Client: The target is a DUF2218 domain-containing protein from Rhizobiaceae.

Target sequence: MPTSVSSVKTDHASRYLQQLCKHWSHKFTIEFNETAGKVPFNPETSLELAADASSLLMTLHVENPQDLDRMQNVVADHLKRFAFREELDVVWTADTSKV

Starting minibinder: QNYNFKFLPGMTYKEKVRIILKTVLEHYGDKEGLAQLDTILNSLADMHLAMLFEIVQEPGLTKKDVKKIFEIAEQLKKQPGNL

Computed backbone of the complex, before any changes:
Amino acid sequence: MPTSVSSVKTDHASRYLQQLCKHWSHKFTIEFNETAGKVPFNPETSLELAADASSLLMTLHVENPQDLDRMQNVVADHLKRFAFREELDVVWTADTSKV
Amino acid sequence: QNYNFKFLPGMTYKEKVRIILKTVLEHYGDKEGLAQLDTILNSLADMHLAMLFEIVQEPGLTKKDVKKIFEIAEQLKKQPGNL
């Protein structure tokens, strides 16, 4: 399954994780806690979130490569809206470890 | 600037966001922001008002923060409410 990963440096990772999961719980069934969450956008596309004290790890699974850029932007834009008081550097890289 | 808001059961996200932002705008005497507030909030889907509610609960909102919040609301208005 094609994956794209971004490790975002922030001291507020757990807060953003919870805010993202709570936001998307309006449309999807999401289990999450202070350090982990998974957002099932559809059968071909999902987002995993993991938070520690210094970073938010975002792992985006996108089976159809035509959706990759769009979904990367959707995730990054929502994160940056919650993070309106800081400038976050969101860089996506391919993760081939699960191929 | 850190107000302790209490909301009645059954209040909508729009009502909650309005109370918070109106209080901050009145504190700073921002007449332009007060004049725009209802128009901005009335243009948003409930899902996006829920997102704004999370954002406006940040402590110590400044005039600069409210300007950024209005910019976020404009971005959300242009989004079809799909995500």

Consultant: All structures and binding outcomes here are computed predictions, not measurements.

Client: The first candidate has alanine in place of Met51, which touches target His23, Arg81 and Phe82, and aspartate in place of Glu58, which salt-bridges target Arg15 and Arg85.

Consultant: Predicted binding is reduced. Asp58 keeps both bridges, but Ala51 has no lasting contact, so lost reach at 51 is the likelier cause.

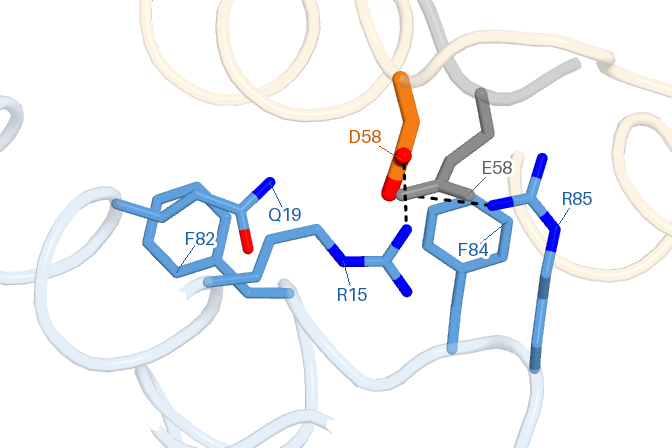
Aspartate in place of Glu58 near target Arg15 and Arg85, with the old side chain gray, the new orange and the target's residues blue. These views use one predicted model apiece and draw its polar contacts as dashes; some don't hold up in repeat predictions, and the text doesn't count them.

Client: What about aspartate in place of Glu54, which pairs with target Lys22, and valine in place of Ile69, which meets target Phe84?

Consultant: It ranks about level with the start, which remains the baseline. Val69 loses its contact, while Asp54 finds target Gln19 and Phe82, perhaps compensating.

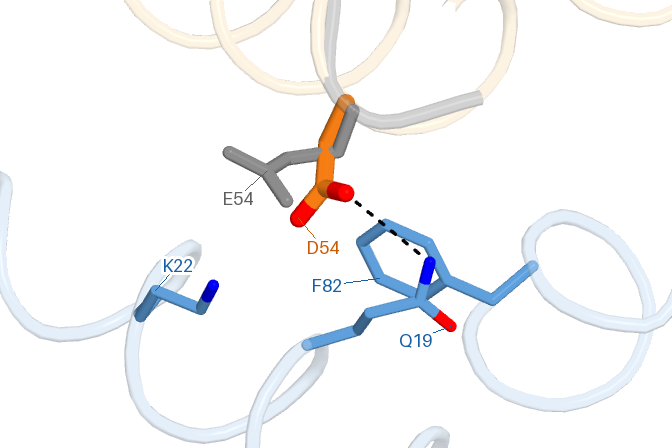
Aspartate in place of Glu54, near target Gln19, Lys22 and Phe82.

Client: And tyrosine in place of Lys68, with histidine in place of Gln79? The originals hydrogen-bond to the target's Phe84 backbone and Arg81, respectively.

Consultant: That scores below the baseline. Tyr68 only grazes Phe84 and His79 has no stable partner, so the missing bonds may be responsible.

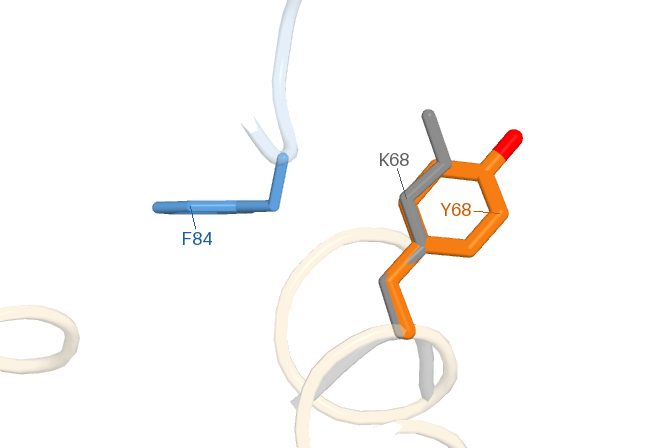
Tyrosine in place of Lys68, near target Phe84.

Client: Next is tryptophan in place of Met51, against target His23, Arg81 and Phe82, and glutamine in place of Asn82, whose backbone bonds to target Lys27.

Consultant: It ranks lower. Gln82 keeps that bond, and Trp51 meets Arg81 and Phe82, but binder Glu54, Lys68 and Gln75 lose contacts. The bulky ring may unsettle its surroundings.

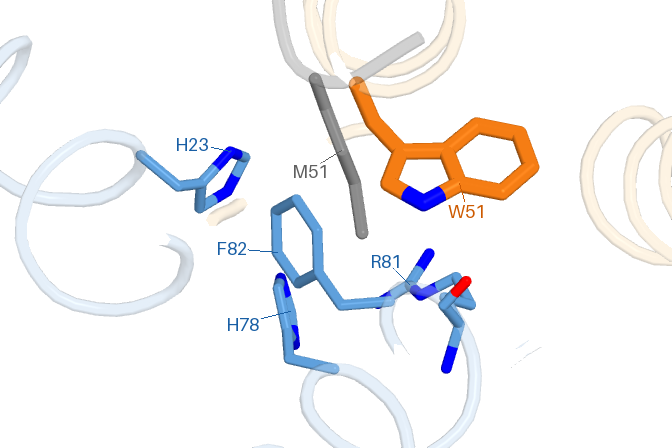
Tryptophan in place of Met51, near target His23, Arg81 and Phe82.

Client: How about leucine in place of Ile55, against target Phe82 and Phe84, and arginine in place of Asn82, backbone-bonded to target Lys27?

Consultant: Predicted binding is improved, and both substitutions enter the baseline. They keep the same partners, while binder Glu54 gains target Phe82 and binder Leu61 leaves Phe84. These contacts do not clearly explain the gain.

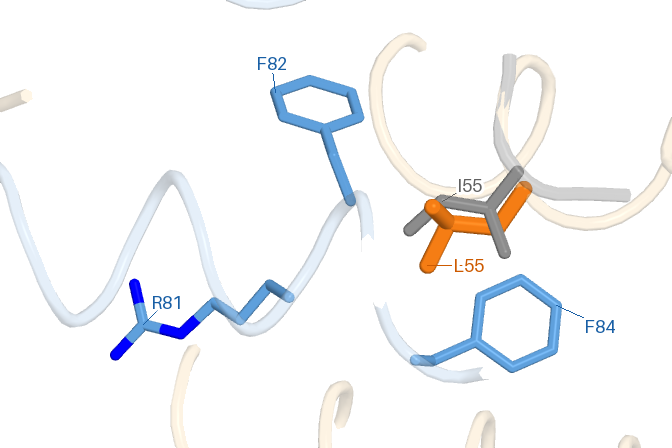
Leucine in place of Ile55, near target Arg81, Phe82 and Phe84.

Client: Now tyrosine in place of Ala50, which grazes target His26, and aspartate in place of Arg82, backbone-bonded to target Lys27?

Consultant: This scores above the baseline and replaces it. Tyr50 lies against His26 and hydrogen-bonds to it, while Asp82 adds a salt bridge to Lys27. An acid plausibly suits that lysine better than another positive charge, though either substitution could be responsible.

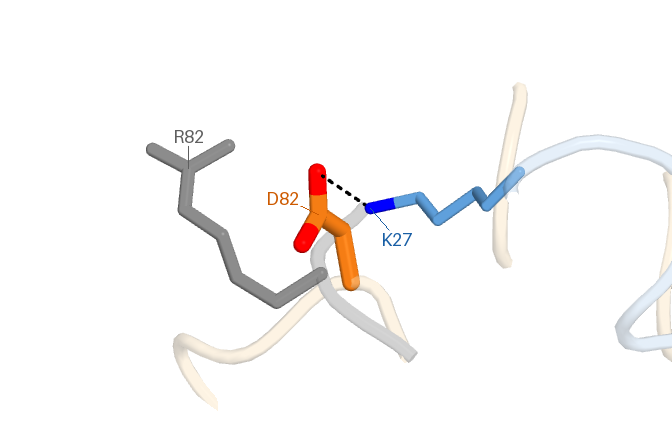
Aspartate in place of Arg82, near target Lys27.

Client: Then lysine in place of Glu26, which has no steady target partner, and serine in place of Met51, against target Arg81 and Phe82?

Consultant: Predicted binding is reduced. Lys26 stays unengaged, and Ser51 only brushes target His23 and Arg81. Again, a short side chain seems unable to span the gap.

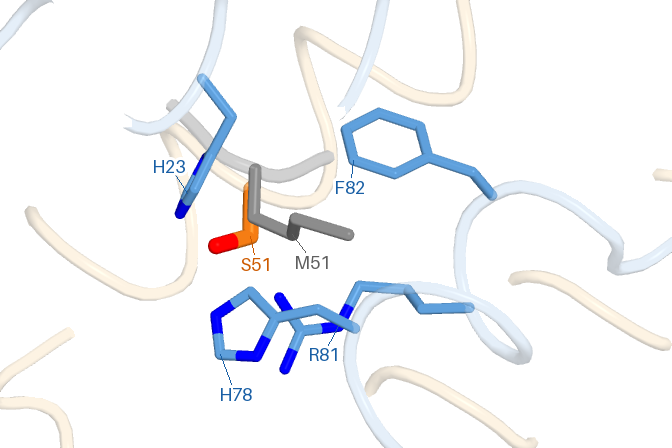
Serine in place of Met51, near target His23, Arg81 and Phe82.

Client: Consider histidine in place of Tyr50, bonded to target His26, and phenylalanine in place of Asp65, which touches target Phe84 and salt-bridges Arg85.

Consultant: It ranks far lower. His50 switches its hydrogen bond to target His23, Phe65 keeps only Phe84, and binder Glu58 loses its bridge to target Arg15. Lost charge pairing may contribute.

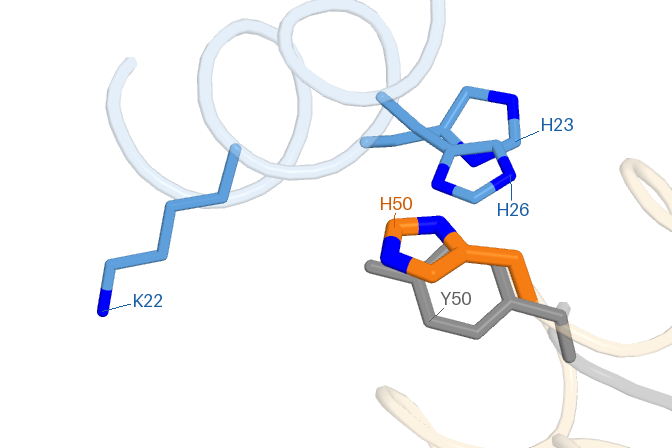
Histidine in place of Tyr50, near target His23 and His26.

Client: What of serine in place of Tyr50, on target His26, and isoleucine in place of Leu55, on target Arg81, Phe82 and Phe84?

Consultant: Predicted binding is essentially unchanged, so the baseline stays. Ser50 hydrogen-bonds to target His23, and Ile55 retains both phenylalanines. A ring at 50 appears dispensable.

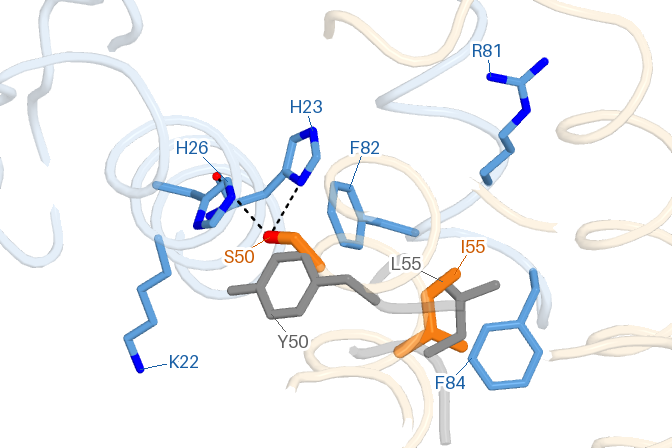
Serine in place of Tyr50 and isoleucine in place of Leu55, near target His23, His26, Phe82 and Phe84.

Client: And methionine in place of Glu54, which contacts target His23 and Phe82, with glutamate in place of Leu61, against target Phe84?

Consultant: That scores far below the baseline, and no reliable binding arrangement emerges. A charge beside the nonpolar Phe84 ring could be costly, but there are no contacts to confirm it.

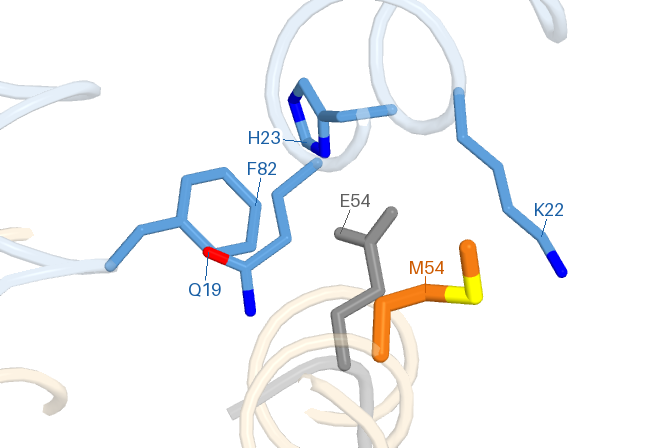
Methionine in place of Glu54, overlaid on the baseline pose near target His23 and Phe82.

Client: Next, glutamate in place of Leu55, on target Arg81, Phe82 and Phe84, and threonine in place of Leu83, on target Phe28 and Val74.

Consultant: Predicted binding is greatly reduced, and the binder's placement is uncertain. Both substitutions put polar groups where leucines met hydrophobic surfaces, so either could be responsible.

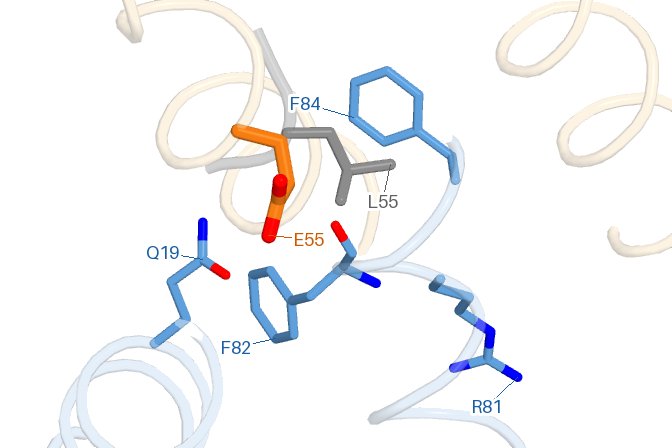
Glutamate in place of Leu55, overlaid on the baseline pose near target Phe82 and Phe84.

Client: What about asparagine in place of Leu55, on those same residues, and tyrosine in place of Asp82, paired with target Lys27?

Consultant: It ranks far lower, and the binder shifts. Asn55 hydrogen-bonds to target Gln19 and the Phe82 backbone, while Tyr82 moves to target His23 and His26. These contacts apparently cannot replace the leucine's packing and the salt bridge.

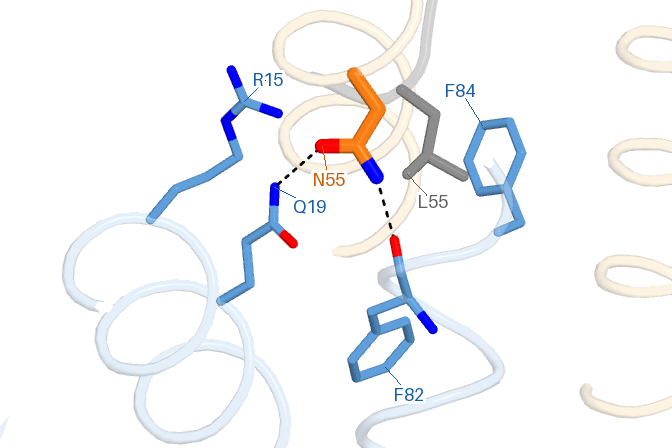
Asparagine in place of Leu55 near target Gln19, Phe82 and Phe84, with the old binder overlaid on the new pose.

Client: Then glutamine in place of Glu54, on target His23 and Phe82, and methionine in place of Lys68, on target Phe84?

Consultant: It scores below the baseline. Met68 still meets Phe84, but Gln54 keeps only Phe82. The lost His23 hydrogen bond is a weak explanation, since a level-ranking candidate also loses it.

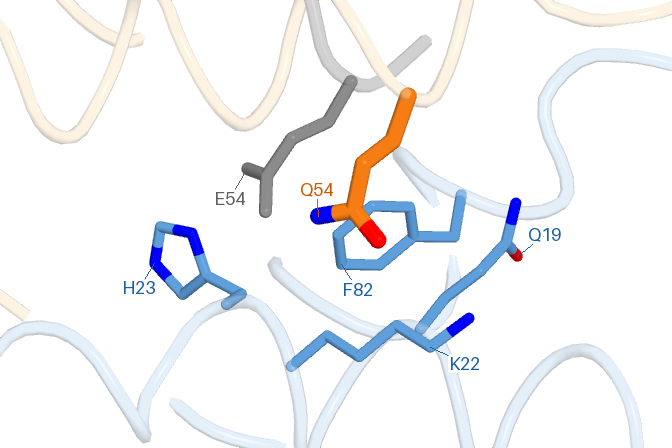
Glutamine in place of Glu54, near target His23 and Phe82.

Client: How about glutamine in place of both Glu58, which bridges target Arg15 and Arg85, and Leu76, against target Arg81?

Consultant: Predicted binding is about unchanged, and neither is kept. Gln76 still touches Arg81. Gln58 rests on target Phe84 without either bridge, suggesting those charge pairs are not essential.

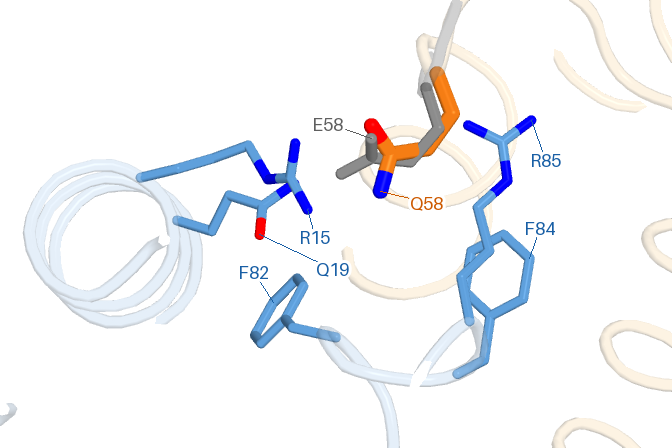
Glutamine in place of Glu58, near target Arg15, Phe84 and Arg85.

Client: And glutamate in place of Lys68, on target Phe84, with alanine in place of Leu83, on target Phe28 and Val74?

Consultant: This ranks lower. Glu68 scarcely reaches Phe84, and Ala83 makes only backbone hydrogen bonds, to target His23 and His78. Lost nonpolar contact at either site could account for it.

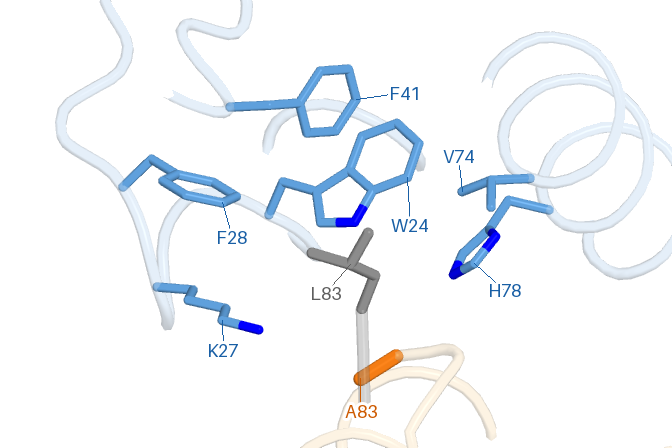
Alanine in place of Leu83, near target Phe28, Val74 and His78.

Client: Consider glutamate in place of Leu61, against target Phe84, and leucine in place of Asp82, paired with target Lys27.

Consultant: Predicted binding is sharply reduced, with no dependable model of the complex. Both candidates carrying Glu61 end this way, which casts suspicion on it without isolating it.

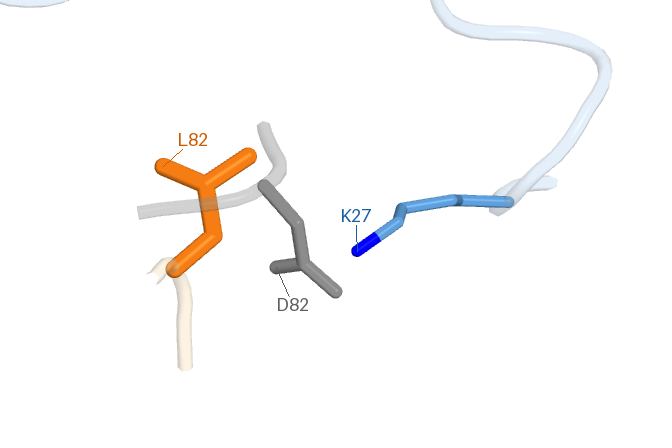
Leucine in place of Asp82, overlaid on the baseline pose near target Lys27.

Client: What of arginine in place of Tyr13, which grazes target His26, and glutamate in place of Met51, on target Arg81 and Phe82?

Consultant: It scores about level, leaving the baseline standing. Arg13 remains peripheral. Glu51 keeps methionine's partners, salt-bridges Arg81 and hydrogen-bonds to target His78. Length and flexibility may matter more here than hydrophobicity.

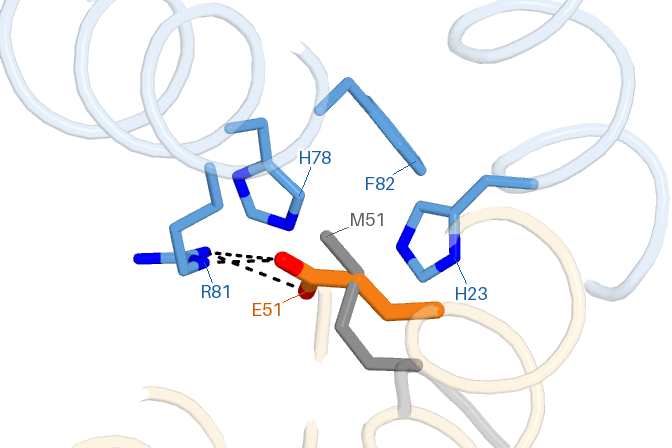
Glutamate in place of Met51, near target His78, Arg81 and Phe82.

Client: Now alanine in place of Pro59, backbone-bonded to target Arg85, and glutamine in place of Leu83, on target Phe28 and Val74?

Consultant: Predicted binding is reduced. Ala59 preserves the bond, whereas Gln83 trades its hydrophobic partners for target Trp24 and His78, probably the costlier change.

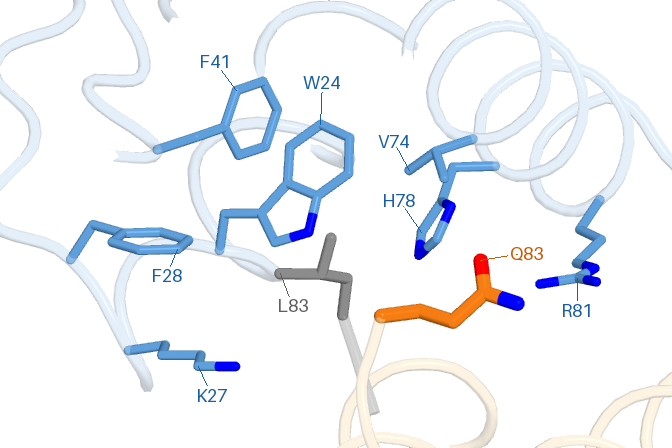
Glutamine in place of Leu83, near target Trp24, Phe28, Val74 and His78.

Client: And aspartate in place of Glu54, on target His23 and Phe82, with valine in place of Ile72, against target Arg81?

Consultant: It ranks far lower. Both shorter residues keep their partners, so the contacts do not explain the drop. The earlier tolerance of Asp54 points toward Val72, though that involves a different baseline.

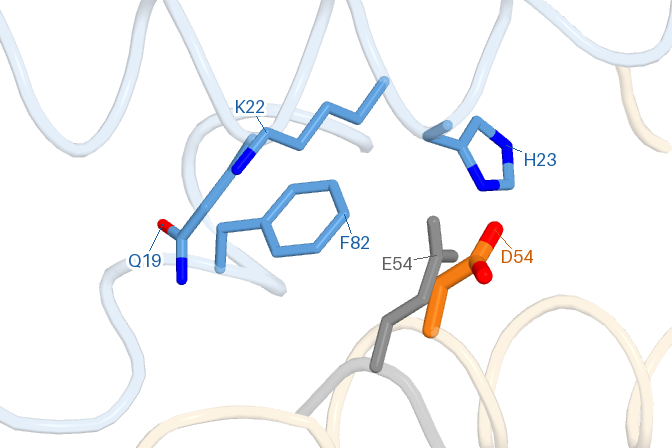
Aspartate in place of Glu54, near target His23 and Phe82.

Client: Which design is best overall?

Consultant: The sixth candidate, which ranks higher than the start and has a confidently predicted interface. It carries tyrosine in place of Ala50, leucine in place of Ile55 and aspartate in place of Asn82.

Final sequence: QNYNFKFLPGMTYKEKVRIILKTVLEHYGDKEGLAQLDTILNSLADMHLYMLFELVQEPGLTKKDVKKIFEIAEQLKKQPGDL

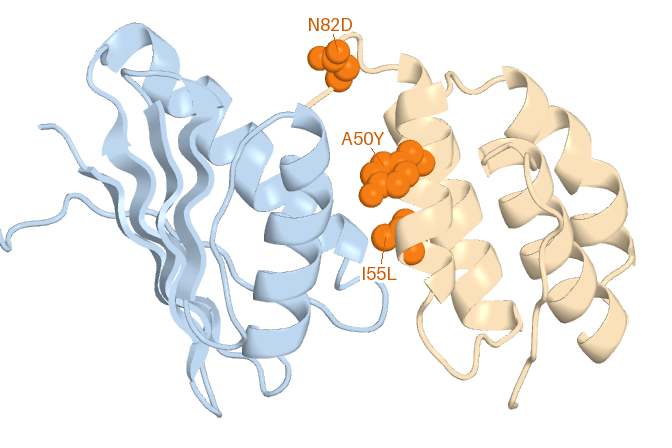
The final complex, with the target pale blue, the binder pale orange and side chains differing from the start as orange spheres.

Client: What does this target want from a binder?

Consultant: The substitutions come in pairs, so individual roles are inferred. The predictions favor two hydrophobic anchors: leucine or isoleucine at binder position 55, with Leu61, over the target's Phe82 and Phe84 patch, and binder Leu83 against target Phe28 and Val74. Beside target Arg81, they favor the binder's Ile72 and a long, flexible side chain at 51, either methionine or glutamate.

Around these, they favor binder Asp82 facing target Lys27, binder Asp65 facing target Arg85, and keeping the binder's Glu54 and Lys68. Binder positions 50, 58 and 76 look more forgiving. The predictions argue against polar residues at 55, an acid at 61, small or polar residues at 83, and very short or bulky ones at 51.